Interviewer: The target is a DUF2188 domain-containing protein from Leifsonia.

Target sequence: MSEEARQPVTIELFHDFDQRWRAVLQDADSEDIETIVLPPEIDGVRSAVRQVRTKLRGRMLDVGELTPTDESHSIWRGTVQTAVPTS

Starting binder: RRRRYRKRLRRRLEKLEGGLGRRIDYHFKEIGEELPEEDREEYERLLEAFAEEPPTRENVAAFVAMLIEKYGAKLSEENVELSRAVIAALLA

This is the structural model for those sequences.
């Protein structure tokens, strides 16, 4: 039985200790699949979200609304789903 | 399964204040991916043993410092510098 590639279903977005923004894609079991490291000139959450949405849209992945996971607003989480063409 | 300690470690780290735990858990994953295959079994044993104890800012910082000493020459400069930043954040 072949194991197919894990389907991303969530994304976490955070500004890491090296001042780089990172987005981590996760499967249904909350296991990390892939990390996207954003360019260093991205220094705010709005710019980071825009960059991630653009990059993932090019891969046919739509990112839902990102909301803070805690009161410190250190990690933003949202859903990811395969983009559906206009039918 | 063979990575059950990872979920336990993640949950324990998430008890750290200020959202640090998830970012630290991610960093541990990145270290494992950069290490040569011959070092990965030992690294996983160290993580598994560390996962048995409740994390504190101090013991996580000490653990990361030990990882830099043990594996730093095998990690990218970026990952070593990130590890130092993690220690600084924990001890601030």
């Amino acid at each position: 039985m072949s194991e197919e590639a894990r389907q991303p279903v969530t994304i976490e977005l955070f500004h890491d200790f090296d001042q780089r923004w990172r987005a981590v894609l996760q499967d249904a079991d909350s296991e990390d699949i892939e990390t996207i490291v954003l360019p260093p000139e991205i220094d705010g959450v709005r710019s980071a979200v825009r960059q991630v949405r653009t990059k993932l849209r090019g891969r046919m992945l739509d990112v839902g609304e990102l909301t803070p996971t805690d009161e410190s607003h250190s990690i933003w989480r949202g859903t990811v789903q395969t983009a559906v063409p206009t039918s | 399964r063979r990575r059950r300690y990872r979920k336990r470690l993640r949950r324990r780290l998430e008890k750290l204040e200020g959202g640090l735990g998830r970012r630290i858990d991610y960093h541990f994953k990145e270290i494992g991916e950069e290490l040569p295959e011959e070092d990965r079994e030992e690294y996983e044993r160290l993580l598994e043993a560390f996962a048995e104890e409740p994390p504190t800012r101090e013991n996580v910082a000490a653990f990361v410092a030990m990882l830099i000493e043990k594996y730093g020459a095998k990690l990218s400069e970026e990952n070593v510098e990130l590890s130092r930043a993690v220690i600084a954040a924990l001890l601030a």

Designer: All structures and outcomes here are computed predictions, and none is confirmed by experiment.

Interviewer: How does R to W at position 23 compare with the starting binder, our first template?

Designer: It probably underperforms. This mutation in the binder's second helix trades a positive charge for a large aromatic ring. Neither version has a reliable predicted placement on the target, so contacts cannot explain the difference.

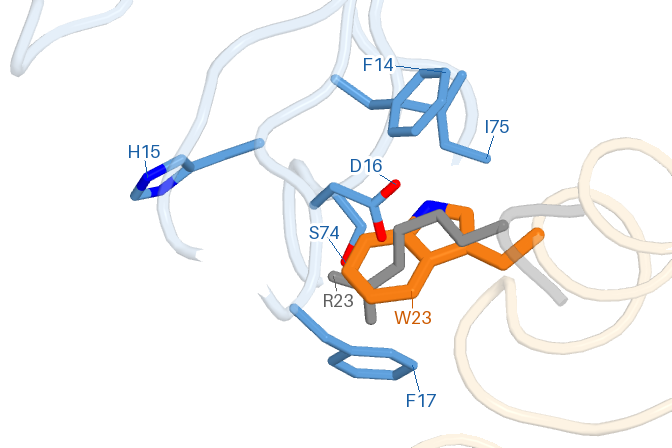
R to W at position 23 near target F14, D16 and F17, with the old side chain gray, the new one orange and target residues blue. Each close-up shows one of several predicted models, with close polar atoms joined by dashes; the description keeps to bonds found in a majority of the models.

Interviewer: Is R to E at position 22, with K to R at position 29, favourable?

Designer: The prediction is unfavourable. One mutation reverses a charge on helix 2 and the other preserves one. The docking stays uncertain, and their effects cannot be separated.

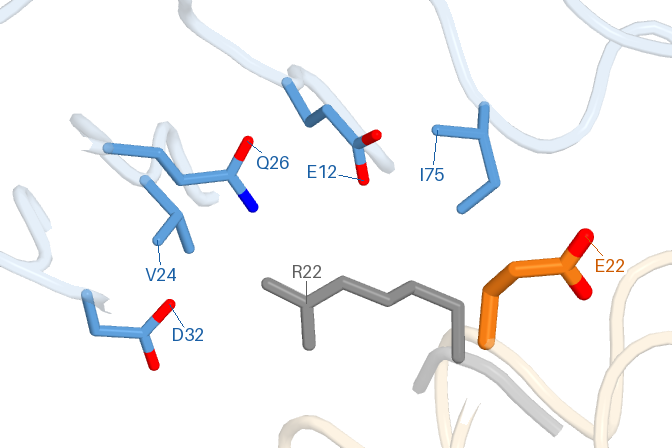
R to E at position 22, with target E12, Q26 and D32.

Interviewer: Does binding rise with G to Q at position 19, L to M at 20, L to Y at 82 and V to Y at 86?

Designer: No, predicted binding falls. The mutant alters a loop and the start of helix 2 and adds bulky rings to helix 5, without finding a convincing fit.

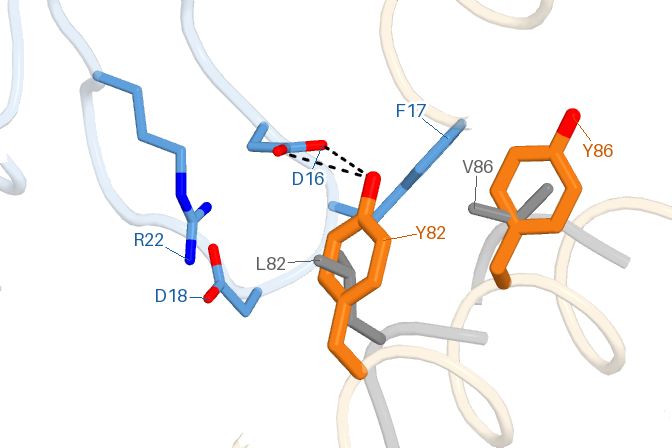
L to Y at position 82 and V to Y at position 86, with target D16, F17 and D18.

Interviewer: How does R to Y at position 23 fare?

Designer: It likely trails the template. Like tryptophan, tyrosine does worse than arginine here, though with the placement unresolved I cannot say why.

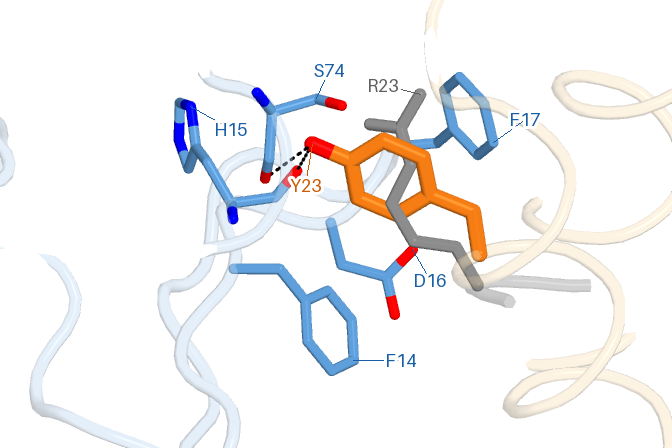
R to Y at position 23, with target F14, H15 and F17.

Interviewer: Would R to N at position 22 and L to H at position 82 help?

Designer: They are predicted to hurt. Helix 2 loses a charge and helix 5 a hydrophobic side chain, but there are still no trustworthy contacts to interpret.

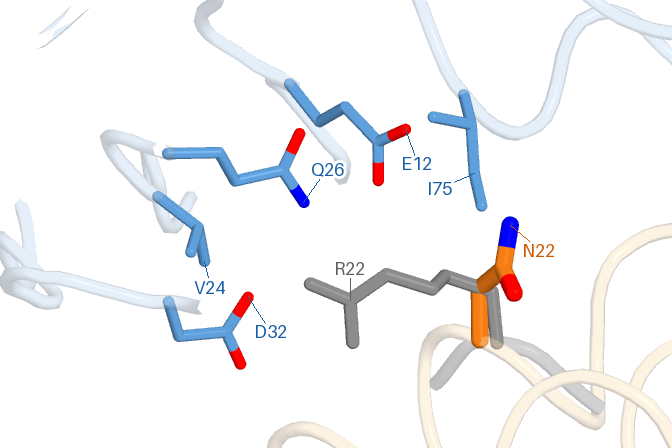
R to N at position 22, with target E12, V24 and D32.

Interviewer: What happens to binding after Y to D at position 26 and A to M at position 85?

Designer: It is expected to fall. A ring on helix 2 becomes a short acid, and a small residue on helix 5 grows. The binding mode remains unclear, and the starting binder stays the template.

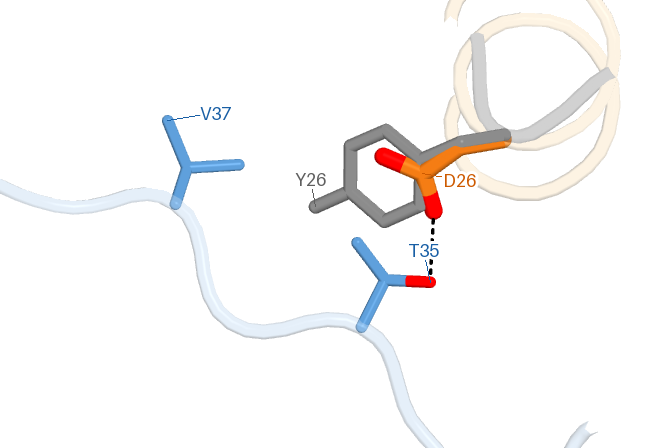
Y to D at position 26, with the old binder laid onto the new pose, near target T35 and V37.

Interviewer: Evaluate G to S at position 18 together with L to E at position 20.

Designer: This mutant probably outperforms the template and replaces it. A credible complex now appears. The binder's loop residue S18 makes a backbone hydrogen bond with target S74, and its E20 rests against target F17. Serine may restrain the loop, while glutamate's carbon stem can lie against a ring. Neither mutation can take sole credit.

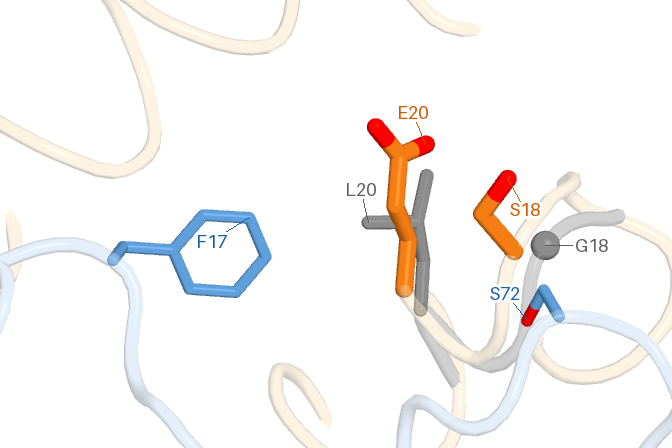
G to S at position 18 and L to E at position 20, with target F17 and S72.

Interviewer: Is it favourable to combine E to Q at position 30, L to A at 82, A to M at 85 and V to I at 86?

Designer: No, it is modelled as unfavourable. In the template, binder E30 hydrogen-bonds to target T35, while binder L82, A85 and V86 gather around target F17. The mutant loses its defined placement, perhaps because that snug patch is reshaped.

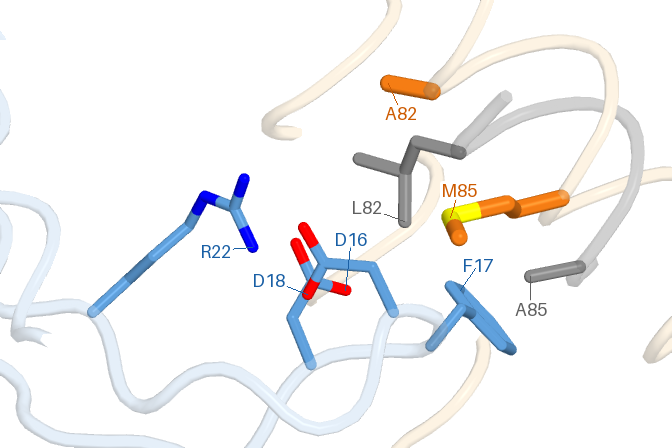
L to A at position 82 and A to M at position 85, with target D16, F17 and D18.

Interviewer: Does binding rise after S to D at position 18 and Y to E at position 26?

Designer: No, predicted binding drops sharply, and the docking becomes unreliable. In the template, binder Y26 hydrogen-bonds to target E12 and Q26 and lies against F14, V24 and D32. The mutant gives up that ring and the serine near target S74. Both new acids would face an already acidic surface, so repulsion is plausible.

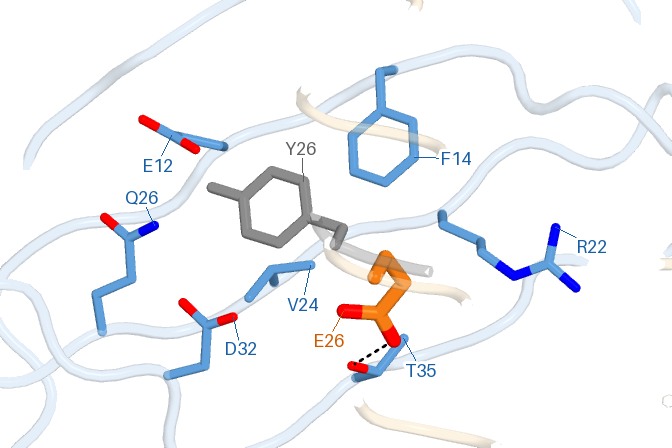
Y to E at position 26, with target E12, F14, Q26 and D32.

Interviewer: How does S to R at position 18 compare on its own?

Designer: It probably does better, and becomes the template. The backbone bond to target S74 gives way to glancing contact with E71 and S72, while binder L82 gains packing against target D16. Arginine's charge may suit this acidic target loop, although no salt bridge appears.

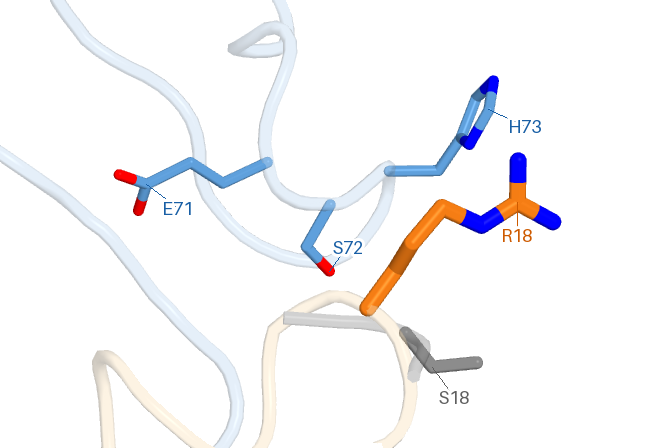
S to R at position 18, with target E71, S72 and H73.

Interviewer: Is R to D at position 18 a favourable change?

Designer: It is predicted to be unfavourable. Arginine skims target E71 and S72, and aspartate only brushes D70, S72 and S74. With so little direct contact, the likelier explanation is negative charge near the target's acids, which would also fit the earlier aspartate mutant.

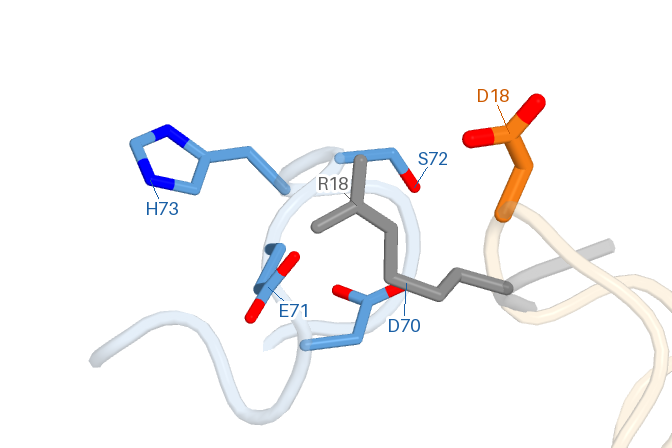
R to D at position 18, with target D70, E71 and S72.

Interviewer: Does E to D at position 20 raise binding?

Designer: No, computed binding falls a long way. Glutamate leans on target F17, whereas with aspartate the complex is no longer well defined. The charge is unchanged, so the shorter reach or aspartate's weaker helix preference may be responsible.

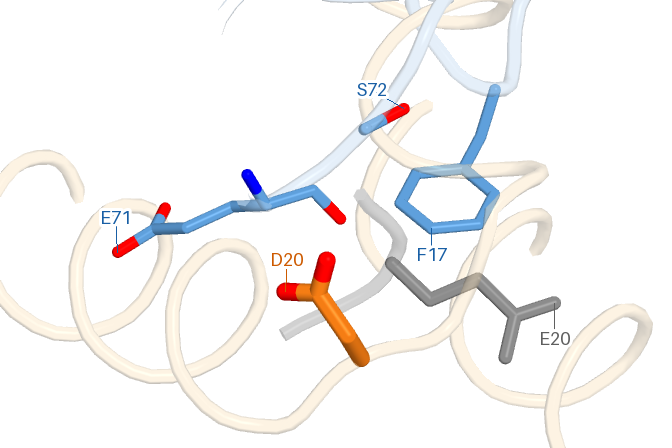
E to D at position 20, with the mutant laid onto the template's pose, near target F17, E71 and S72.

Interviewer: Assess R to K at position 22.

Designer: It probably underperforms. Both side chains form a salt bridge with target E12, touch I75 and sit near the like charge of target R77. The contacts do not explain the loss, though arginine's broader charged group may engage E12 better.

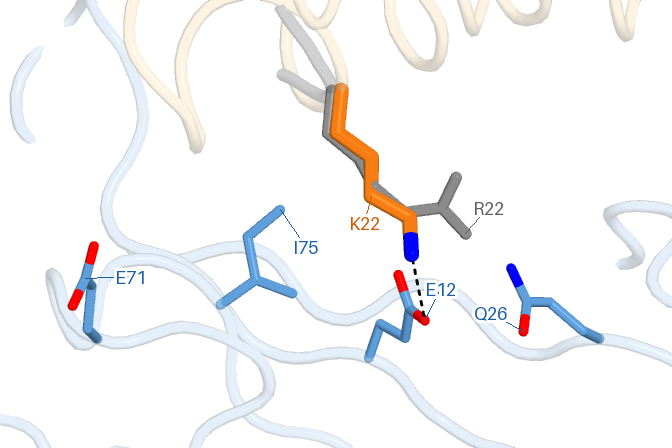
R to K at position 22, with target E12, Q26 and I75.

Interviewer: Would K to N at position 29 be favourable?

Designer: Yes, it is predicted to be, and it carries forward. Lysine only grazes target D32, but asparagine packs against it and forms a hydrogen bond. A short amide seems better placed here than a long, mobile opposite charge. Binder R18 also gains a backbone bond to target S74, and binder Y26 now packs against target E12.

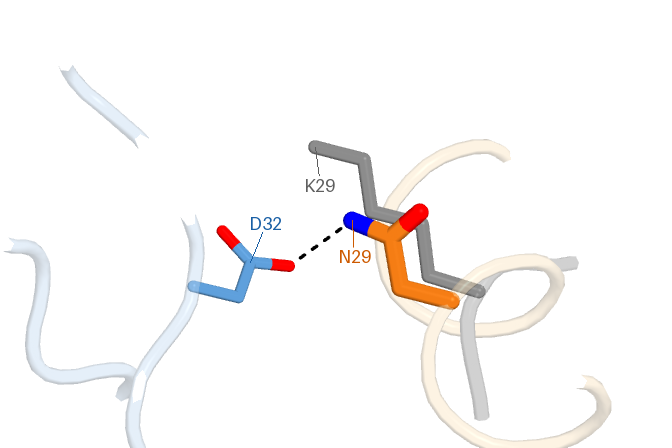
K to N at position 29, with target D32.

Interviewer: Does binding rise with Y to N at position 26, E to K at 33, L to K at 82 and A to I at 85?

Designer: Yes, predicted binding rises, making this the template. Binder N26 gives up tyrosine's contacts with target E12, V24 and Q26, keeps F14, and hydrogen-bonds to D32 and T35. Binder K33 reaches the backbone of target I33, where glutamate had no lasting contact. Binder K82 trades leucine's packing on target D16, F17 and D18 for a salt bridge with D16, despite lying against the positive target R22. Binder I85 covers target F17 and D18, as alanine did.

Interviewer: Does the rest of the interface shift?

Designer: Binder R22 gains a salt bridge with target D32, and binder R23 meets target D16. Against that, binder E78 loses its bridge to target R22, and binder D25 comes close to the like charge of target D32. Better charge matching may help overall, but no single mutation is isolated.

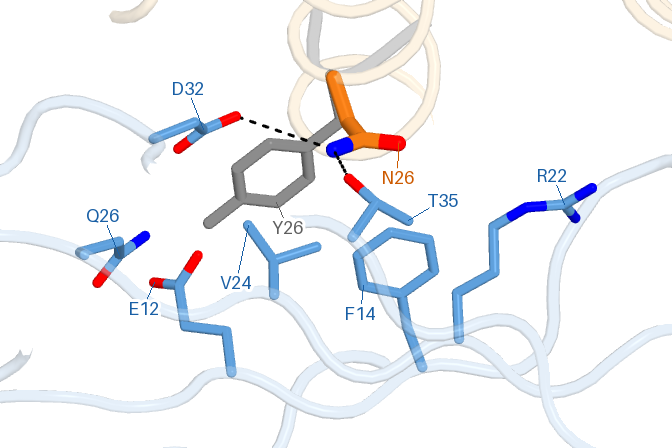
Y to N at position 26, with target F14, D32 and T35.

Interviewer: How do G to Y at position 19 and R to H at position 22 compare with the template?

Designer: They probably do far worse. Binder Y19 leans on target S72, but the backbone bonds from binder positions 18 and 19 to target S74 disappear. Binder H22 hydrogen-bonds to target E12 and touches F14 and I75, yet lacks arginine's salt bridges to E12 and D32. The loop may need glycine's flexibility, the acids may need a full positive charge, or both.

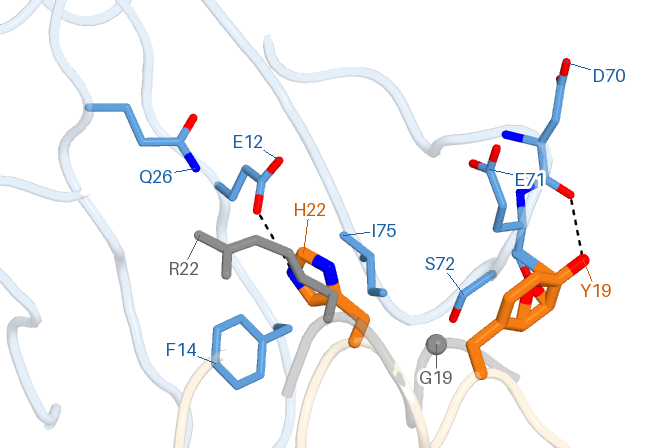
R to H at position 22 and G to Y at position 19, with target E12, F14, S72 and I75.

Interviewer: Are D to W at position 25 and V to I at position 64 favourable?

Designer: Yes, the prediction is favourable, and both are kept. Tryptophan makes only light contact with target D32, but removes the negative charge beside it, which may relieve repulsion. Position 64, in helix 4, has no persistent target contact either way, and its contribution is unknown. Binder R6 also gains a salt bridge with target E31.

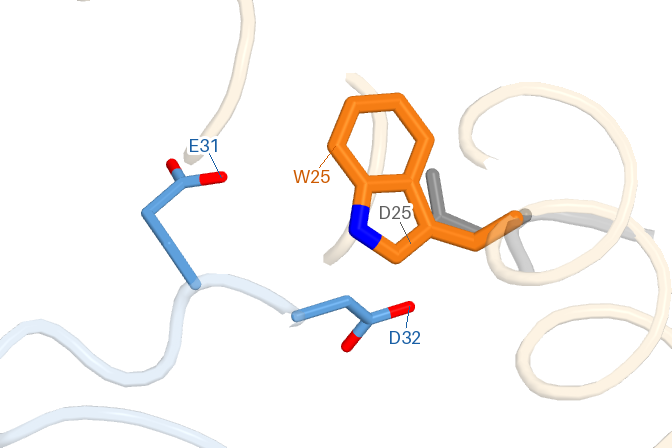
D to W at position 25, with target E31 and D32.

Interviewer: Which design is best overall?

Designer: That last mutant, which has a confidently modelled interface and is predicted to bind far better than the starting binder.

Its sequence is: RRRRYRKRLRRRLEKLERGEGRRIWNHFNEIGKELPEEDREEYERLLEAFAEEPPTRENVAAFIAMLIEKYGAKLSEENVEKSRIVIAALLA

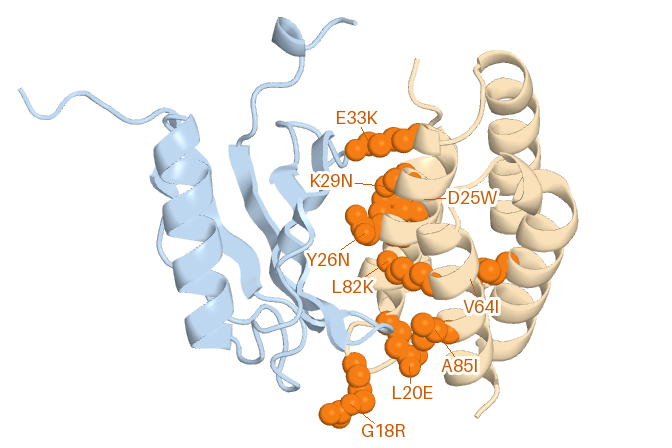
The whole final complex, with the target pale blue, the binder pale orange and side chains that differ from the start as orange spheres.

Interviewer: What does this target want from a binder?

Designer: The predictions favour a close wrap around target F17, supplied by binder E20, R23, I24, I85, V86 and A89. They also favour positive side chains facing the target's acids: binder R6 with E31, R10 with E12, R22 with E12 and D32, and K82 with D16. Along helix 2, polar residues provide hydrogen bonds, with binder N26, N29 and E30 engaging target D32 and T35, and binder K33 reaching the target backbone. The binder's loop does best with R18 and G19, holding its backbone against target S74.

They argue against aspartate at binder position 18, shortening E20 and replacing R22, even with lysine. Acids at positions 25 and 26 and a bulky residue at 19 also look worth avoiding, though that evidence comes from combined mutations.